The target is a galectin from Xenopus tropicalis: MDMQPDVKISNLGLHKGHCVEVRGRITKNVNRFAVNLGRDAKNLIMHCNPRFDYSVDKDTIILNAKINDVWGTEQKEPAFPFKAGSETLLIFDFDDCITVHLPDGKEIKFACRFPIDVVNYLDLCGLELTSITVR

The starting design is a 91-residue minibinder: DEDGYIEVELSVPHDDEEHYIDVIFDLDEGRAYVYLDDPDEDEAFFTYDLDSRELTPEEGPSEEPRDIFRRPAKLIISILDSFDAFRRRRQ

Here is the predicted structure of the unmutated complex.
């Protein structure tokens, strides 16, 4: 079931070699939150979904891609430097792969599963945005 | 293909209703246009000038800014400043 976005950005224009920084407060009492990047809402090169307690996952980061509105295979990561109701910072480097920089300094790499030259779409779910920076 | 403008949509709860604030960034013009709920047929509620850093109510005379913009105003300006800085670096 897809989450309802709190923020949507179109025509972002993020080319390879650049990154986007997302700083926000994780919504109190959510069971998960997400940052999505891609061509549009149906074609996501990156779905970054920290799950506090959702489905079979507890304190687990789920990464995935979406192609023509179909989810791919989940990549599960055990690092979980998040607390509901707290502020967090995620940095997404866009290059030949996506690198996610976590608040504790760890990095997660996620392969680009379809050809993409520019990330035009970003949305946020379960995260009260305080700032976004494109570099 | 309506390229050339960055669009930001914020979902904002107000008085037990969900509202949408849409911001259209015209980076060539150096201005952003802020709308409430339906940008297709409505006049912009505010414009923001990236050079002067001035937020101007449209139809200014008697139209008061709605309280719904109070909380997101700082966020909108922060987003605008980030995109403007990024645009300048790519030039």
């Amino acid at each position: 079931m897809d989450m309802q976005p709190d923020v949507k950005i179109s025509n972002l224009g993020l080319h390879k070699g650049h990154c986007v920084e997302v700083r926000g407060r994780i919504t109190k009492n959510v069971n998960r939150f997400a940052v999505n990047l891609g061509r549009d809402a149906k074609n996501l090169i990156m779905h970054c979904n920290p799950r506090f307690d959702y489905s079979v996952d507890k304190d687990t980061i789920i990464l995935n891609a979406k192609i023509n509105d179909v989810w791919g295979t989940e990549q599960k990561e055990p690092a979980f430097p998040f607390k509901a109701g707290s502020e967090t910072l995620l940095i997404f480097d866009f290059d030949d792969c996506i690198t996610v920089h976590l608040p504790d300094g760890k990095e997660i790499k996620f392969a680009c599963r379809f050809p993409i030259d520019v990330v035009n779409y970003l949305d946020l779910c379960g995260l009260e945005l305080t700032s976004i920076t494109v570099r | 293909d309506e390229d050339g403008y960055i669009e930001v949509e914020l979902s904002v709860p107000h008085d037990d209703e969900e509202h949408y604030i849409d911001v259209i960034f015209d980076l060539d013009e150096g201005r952003a246009y802020v709308y409430l709920d339906d940008p297709d047929e409505d006049e912009a509620f505010f414009t923001y000038d990236l050079d002067s850093r001035e937020l101007t109510p449209e139809e200014g005379p008697s139209e008061e800014p709605r309280d719904i913009f109070r909380r997101p105003a700082k966020l909108i300006i922060s987003i605008l400043d980030s995109f403007d800085a990024f645009r300048r670096r790519r030039q």

The site centres on two target strands, D6 to S10 and L129 to R135, along with H18 and the nearby loops. The binder's first strand pairs with the former through backbone hydrogen bonds, while its helix lies against the latter and reaches target G13 and H15. All structures and effects here are computational: a prediction, not an assay, decides each outcome. Every step makes replacements in the binder and is compared with the current lead, initially the starting design.

Could you tell me whether I6R with E7A improves the binder's affinity for the target?

Result: No, predicted affinity drops sharply. In the lead's first strand, I6 rests against target N11 and E7 shares backbone hydrogen bonds with target S10. The variant has no reliable pose, so its contacts cannot be read. Arginine and alanine may make a poorer pairing strand, but neither is tested alone. The starting design stays the lead.

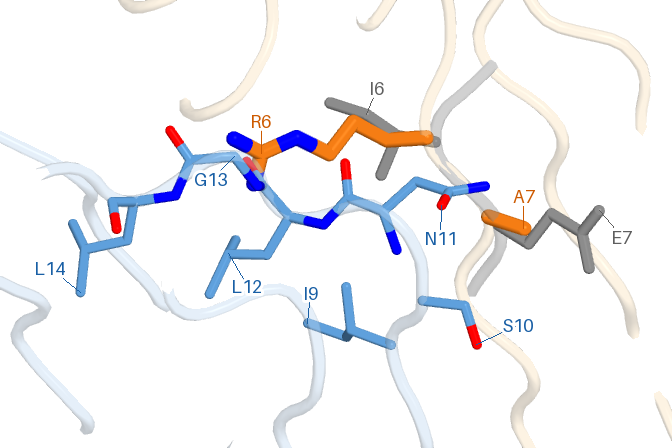
I6R and E7A laid onto the earlier pose near target S10 and N11, with old side chains gray, new ones orange and target residues blue. The close-ups each come from a single predicted structure, whose polar contacts are dashed; the discussion ignores those that don't recur across predictions.

If F86Y and R90L went into the binder, would the complex be more or less stable?

Result: More stable, by prediction. On the helix, Y86 keeps phenylalanine's packing against target H18, V134 and R135 and adds hydrogen bonds to the backbone of target G13 and H15. L90 gives up arginine's hydrogen bonds to those same two residues and only grazes target H15 and H18. Binder S82 also trades a bond to target I132 for packing on T133. The tyrosine hydroxyl plausibly takes over the polar job, though the credit belongs to the pair. Both replacements are carried forward.

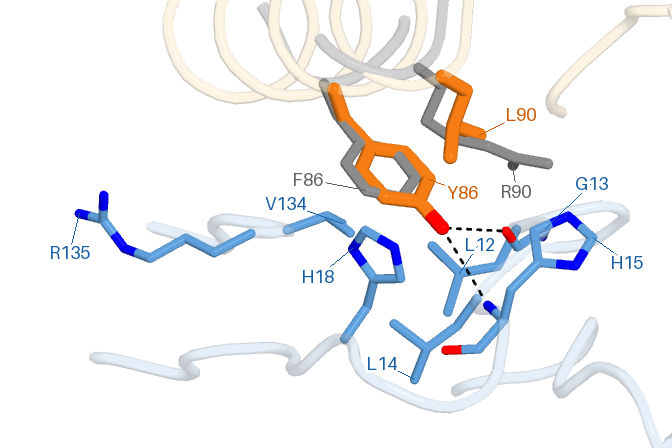
F86Y and R90L beside target G13, H15, H18, V134 and R135.

Do E9V and Y86H together help, hurt or make no difference?

Result: They hurt predicted binding badly, and no dependable pose emerges. In the lead, strand residue E9 pairs with target K8 through both the backbone and a salt bridge, and valine has no charge to offer. Histidine is shorter than Y86 and may not reach the backbone of target G13 and H15. Either change could be responsible, and both are dropped.

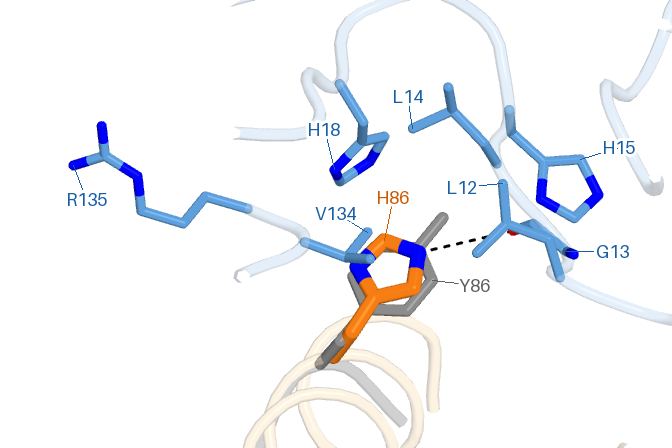
Y86H near target G13, H15, H18 and V134.

How should the V8I variant rank against the current lead in binding the target?

Result: Above the lead, in the prediction. This first-strand position packs against target I9 both before and after. Isoleucine keeps the branched shape that suits a strand and adds one carbon, so it probably fills the same hydrophobic contact more snugly. The gain belongs to this single replacement, which joins the lead.

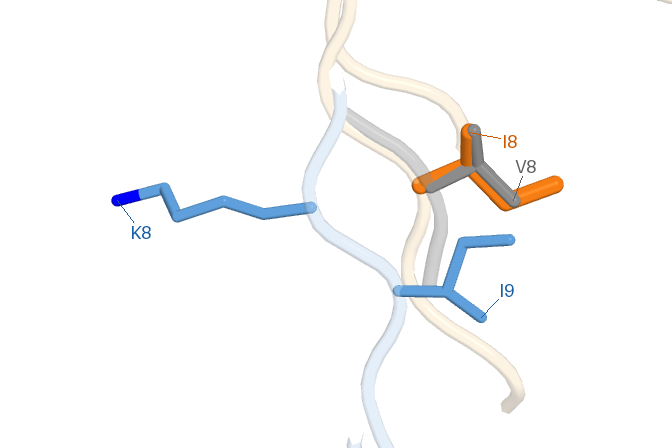
V8I next to target K8 and I9.

Does L10G with L75V improve affinity?

Result: No, computed affinity falls steeply. Strand residue L10 packs against target V7, whereas glycine hardly reaches target D6 and V7. On the helix, the shorter V75 keeps target T130 but loses L129. The binder's E9 salt bridge to target K8 and S11 packing on target D6 also disappear. Shrinking two hydrophobic side chains at once likely leaves the interface underfilled, and the lead is unchanged.

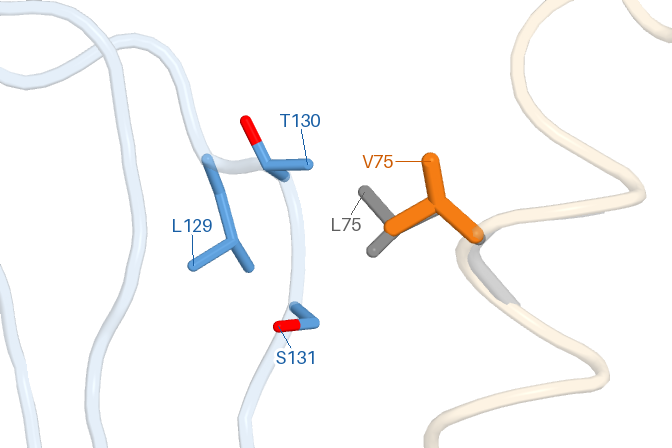
L75V facing target L129, T130 and S131.

With E7N, I8T and L75F in the binder, would the complex be more or less stable?

Result: Much less stable, as modelled, with no trustworthy pose. In the lead, E7 pairs with target S10, I8 packs on target I9, and L75 lies against target L129 and T130. Threonine may be too polar for its hydrophobic neighbour, phenylalanine too bulky, or asparagine ill suited to a strand. These possibilities cannot be separated, and none of the three is kept.

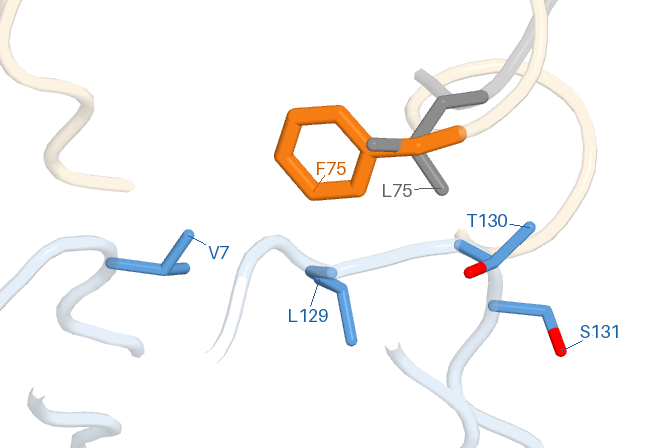
L75F near target V7, L129, T130 and S131.

Is V34A helpful, harmful or neutral?

Result: Neutral, in the prediction. Position 34 lies in the binder's third strand, and neither valine nor alanine makes a lasting contact with the target. The smaller side chain appears to be tolerated, but the lead keeps its valine.

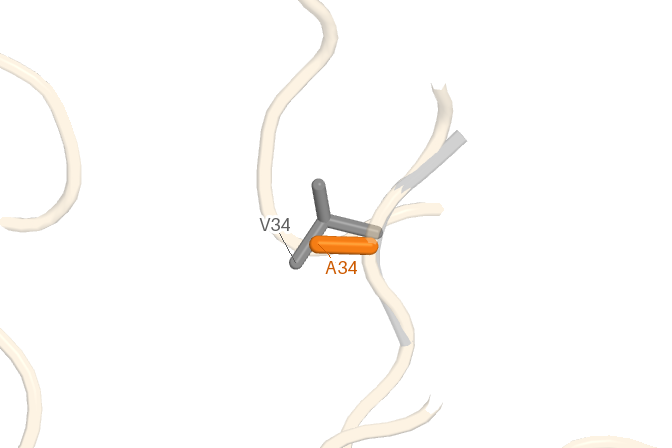
V34A, with no target residue close enough to be drawn.

Where should a variant with Y5E, P72F and F83L rank against the current lead?

Result: Above it in predicted binding. At the start of the strand, E5 keeps tyrosine's backbone hydrogen bond to target N11. On the helix, F72 packs against target M3 and P5, where proline had no consistent contact. L83 retains target V134 but gives up phenylalanine's contacts with target I9 and L12.

Elsewhere, binder L10 gains packing on target P5 and binder R87 bonds to the backbone of target L12, while the salt bridge to target K8 and packing on target D6 are lost. The helix may be settling differently, but no single replacement can take the credit. All three enter the lead.

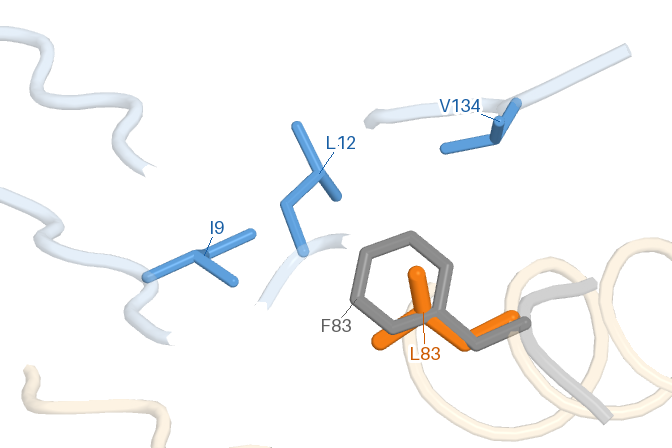
F83L beside target I9, L12 and V134.

Could you tell me whether D3P, E18R and R71N together raise affinity?

Result: No, predicted affinity is steady. Loop residue P3 packs against target N11, which aspartate only brushed, and R18 in the second strand forms a new salt bridge with target D6. On the helix, N71 loses arginine's contact with target M3. Binder F72 and L10 leave the target's N-terminal loop as the K8 salt bridge and D6 packing return. The exchanges seem to balance, and the lead stays.

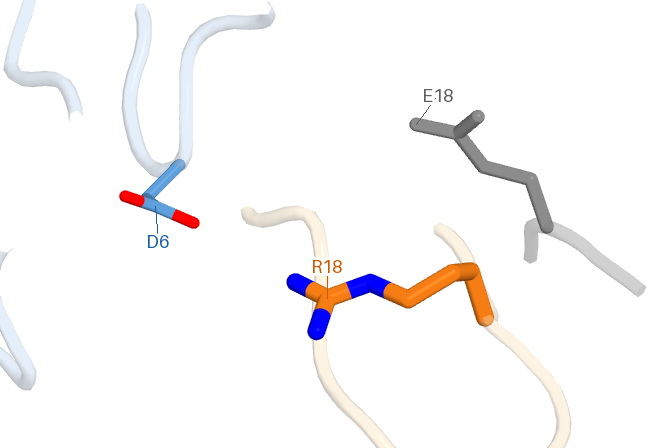
E18R and target D6.

If P13I went into the binder, would the complex gain or lose stability?

Result: It is predicted to lose a great deal. P13, in the first strand, only skims target M3 and Q4, and isoleucine has no persistent contact. Binder F72 leaves target M3 and P5, L10 shifts from target P5 to V7, and E9 regains its salt bridge to target K8. These contacts do not explain so large a loss. Proline's rigid backbone may help shape the strand, and the lead keeps it.

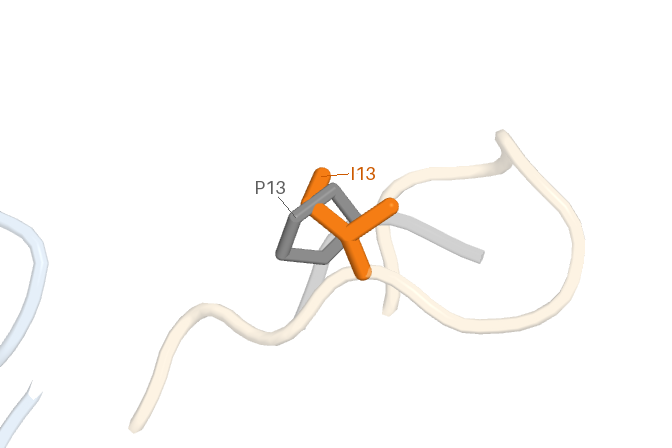
P13I, with the old binder laid onto the new pose and no target residue close enough to be drawn.

Do R53K and P65A help, hurt or leave binding as it is?

Result: They leave predicted binding about as it is. Position 53 in the fifth strand and position 65 in the helix have no regular target contact before or after. Binder F72 and L10 again leave the target's N-terminal loop, and the K8 salt bridge and D6 packing return. Since distant replacements bring the same exchange, these contacts look loosely held. Neither replacement is adopted.

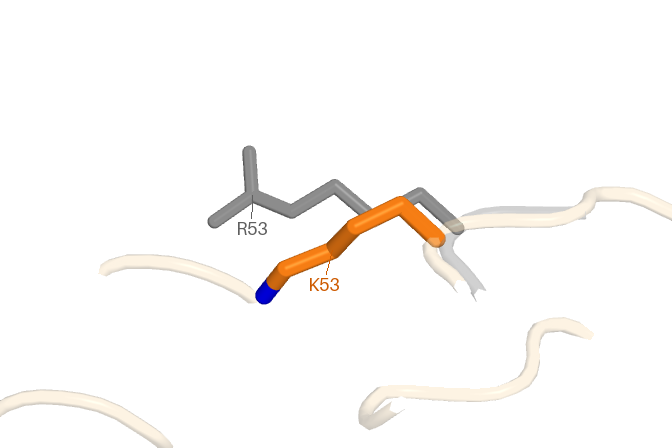
R53K, with no target residue near enough to be drawn.

How should E2N, E7V and R71N together rank against the current lead?

Result: Level with it, by prediction. Loop position 2 makes no lasting target contact in either form, and N71 gives up arginine's packing on target M3. V7 keeps the pairing with target S10, which uses backbone atoms and so need not depend on glutamate. The lead carries on unchanged.

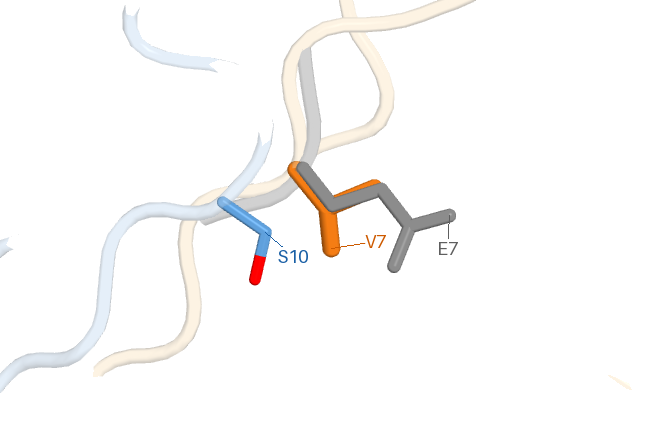
E7V beside target S10.

Does combining D3P, E7V and K74G improve affinity?

Result: No, computed affinity holds steady. P3 has no stable contact this time, so its earlier packing on target N11 is not dependable. V7 still pairs with target S10, and helix position 74 has no steady contact as lysine or glycine. Binder F72 and L10 lose their hold on the target's N-terminal loop at no evident cost. Nothing is carried forward.

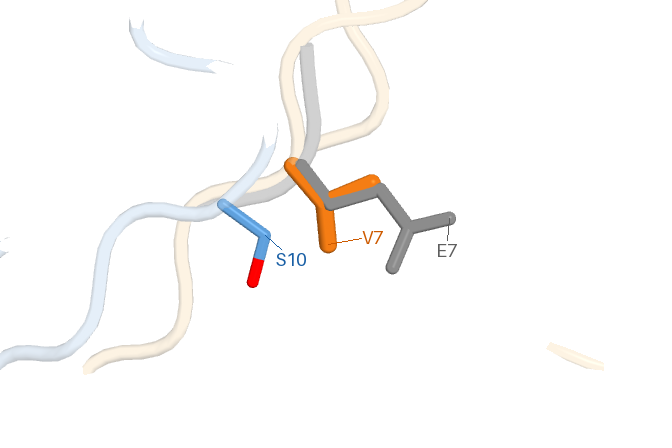
E7V and the neighbouring target residue S10.

Would E18R, T47I and R71N make the complex more or less stable?

Result: About equally stable, in the model. R18 again forms a salt bridge with target D6, N71 loses target M3, and position 47 in the fourth strand stays out of contact. Binder F72 and L10 leave the N-terminal loop while the K8 salt bridge and D6 packing return. The added charge pair brings no net gain, perhaps because water competes for it, and the lead stands.

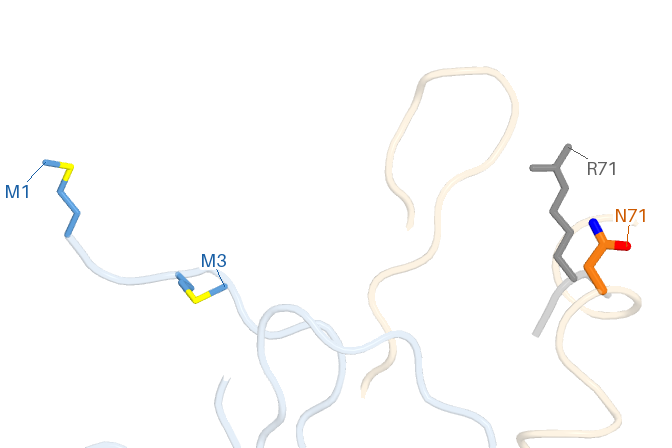
R71N near target M1 and M3.

How would you rate E7R, L83A and L90Y together: helpful, harmful or neutral?

Result: Very harmful to predicted binding. R7 keeps the backbone pairing with target S10. Y90 extends leucine's contact with target H15, adding a hydrogen bond to it and packing on target H18. A83, however, loses target V134, while binder Y86 loses packing on target G13 and F72 loses target M3. A gap left by alanine is a plausible cause, although tyrosine could also crowd Y86. All three are discarded.

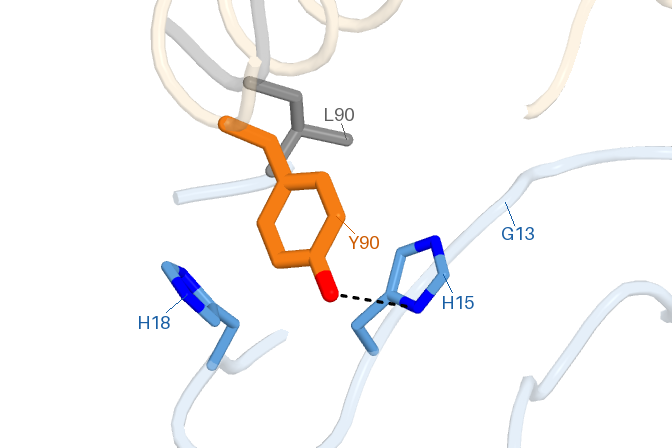
L90Y beside target G13, H15 and H18.

Where does R71N alone rank against the current lead?

Result: Level with it in predicted binding. Asparagine loses the long arginine side chain's packing on target M3. Once more, binder F72 and L10 leave the target's N-terminal loop as the K8 salt bridge and D6 packing return. The arginine's contact therefore looks dispensable, though the lead retains it.

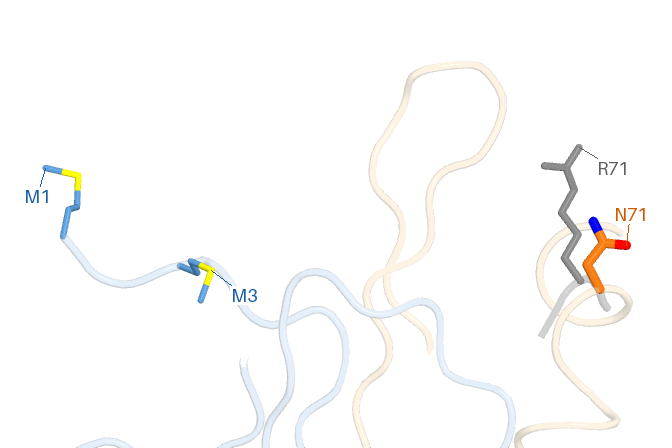
R71N alongside target M1 and M3.

Could you tell me whether I6K, L75M and S82M together improve affinity?

Result: No, predicted affinity drops heavily, and the pose becomes uncertain. In the lead, I6 lightly touches target I9, S10 and N11, and L75 packs on target L129. The small S82 sits against target T133 and hydrogen-bonds to the backbone of V134. Methionine there lacks the hydroxyl and needs more room, but the other replacements may share the blame. None is kept.

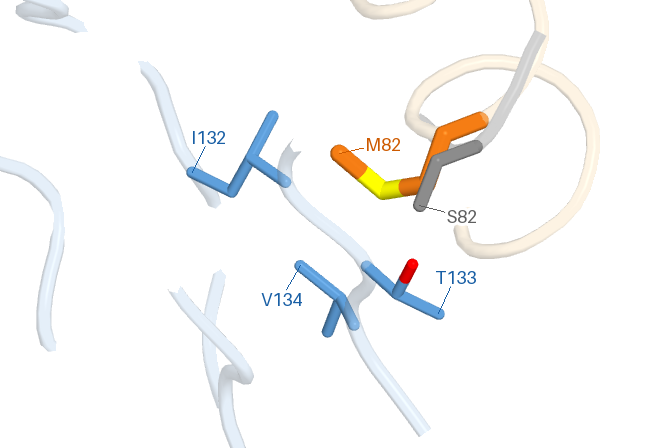
S82M near target I132, T133 and V134.

If L75G, S82F and R87L went in, would the complex be more or less stable?

Result: Far less stable, by prediction, with no credible pose. All three lie on the helix. Glycine removes the side chain that meets target L129, phenylalanine puts a large ring where serine bonds to target V134, and leucine cannot reproduce arginine's hydrogen bonds to the backbone of target N11 and L12. Any of these could matter, and the lead stays.

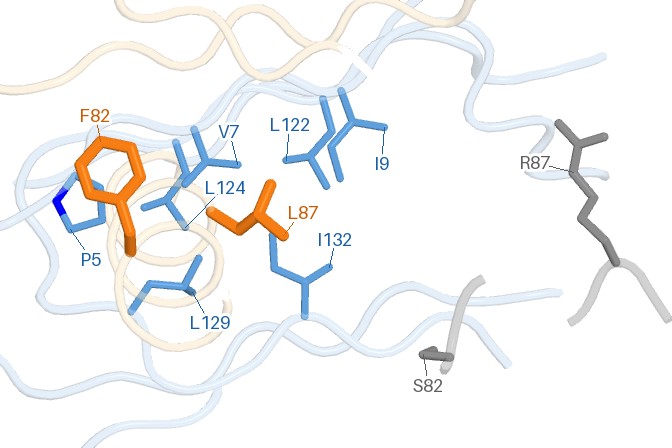
S82F and R87L laid onto the earlier pose, with target residues including V7, I9, L129 and I132.

Does E7V alone help, hurt or make no difference?

Result: It makes little difference to predicted binding. Valine preserves the backbone pairing with target S10, while binder E9 regains its salt bridge to target K8 and F72 loses target M3. The glutamate's charge appears unnecessary here, but the replacement is not adopted.

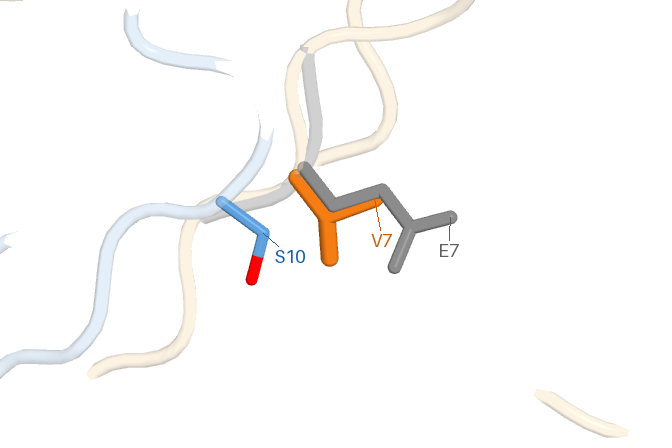
E7V next to target S10.

The best design overall is the lead from step 8, carrying Y5E, V8I, P72F, F83L, F86Y and R90L. It is predicted to bind far better than the start, with a confidently modelled interface.

Its sequence is: DEDGEIEIELSVPHDDEEHYIDVIFDLDEGRAYVYLDDPDEDEAFFTYDLDSRELTPEEGPSEEPRDIFRRFAKLIISILDSLDAYRRRLQ

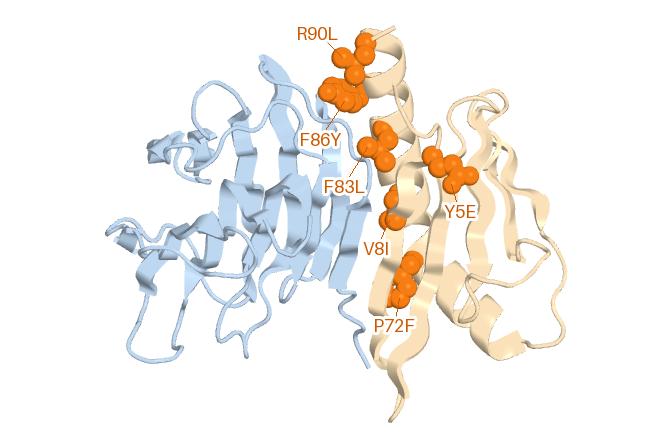
The final complex, with the target pale blue, the binder pale orange and side chains that differ from the start as orange spheres.

What does this target want from a binder? The predictions favor a strand whose positions 7, 9 and 11 pair through the backbone with target S10, K8 and D6. Position 7 accepts glutamate or valine. Isoleucine is preferred to valine at 8, against target I9, and the favored designs keep leucine at 10 and proline at 13.

On the helix, they favor hydrophobic L75, I79 and L83 against target L129, I132 and V134, with a small serine at 82. Y86, introduced together with L90, combines ring packing with hydrogen bonds to the target's G13 to H15 loop, and R87 and R89 add bonds to the target backbone. Contacts with target M3 and P5 and salt bridges to target D6 and K8 come and go with little predicted effect.

The predictions argue most directly against replacing P13 with isoleucine. They also disfavor shrinking positions 10, 75, 83 or 86, enlarging 82, placing a positive charge at 6 or making 8 polar, though each of these warnings rests on replacements made in combination.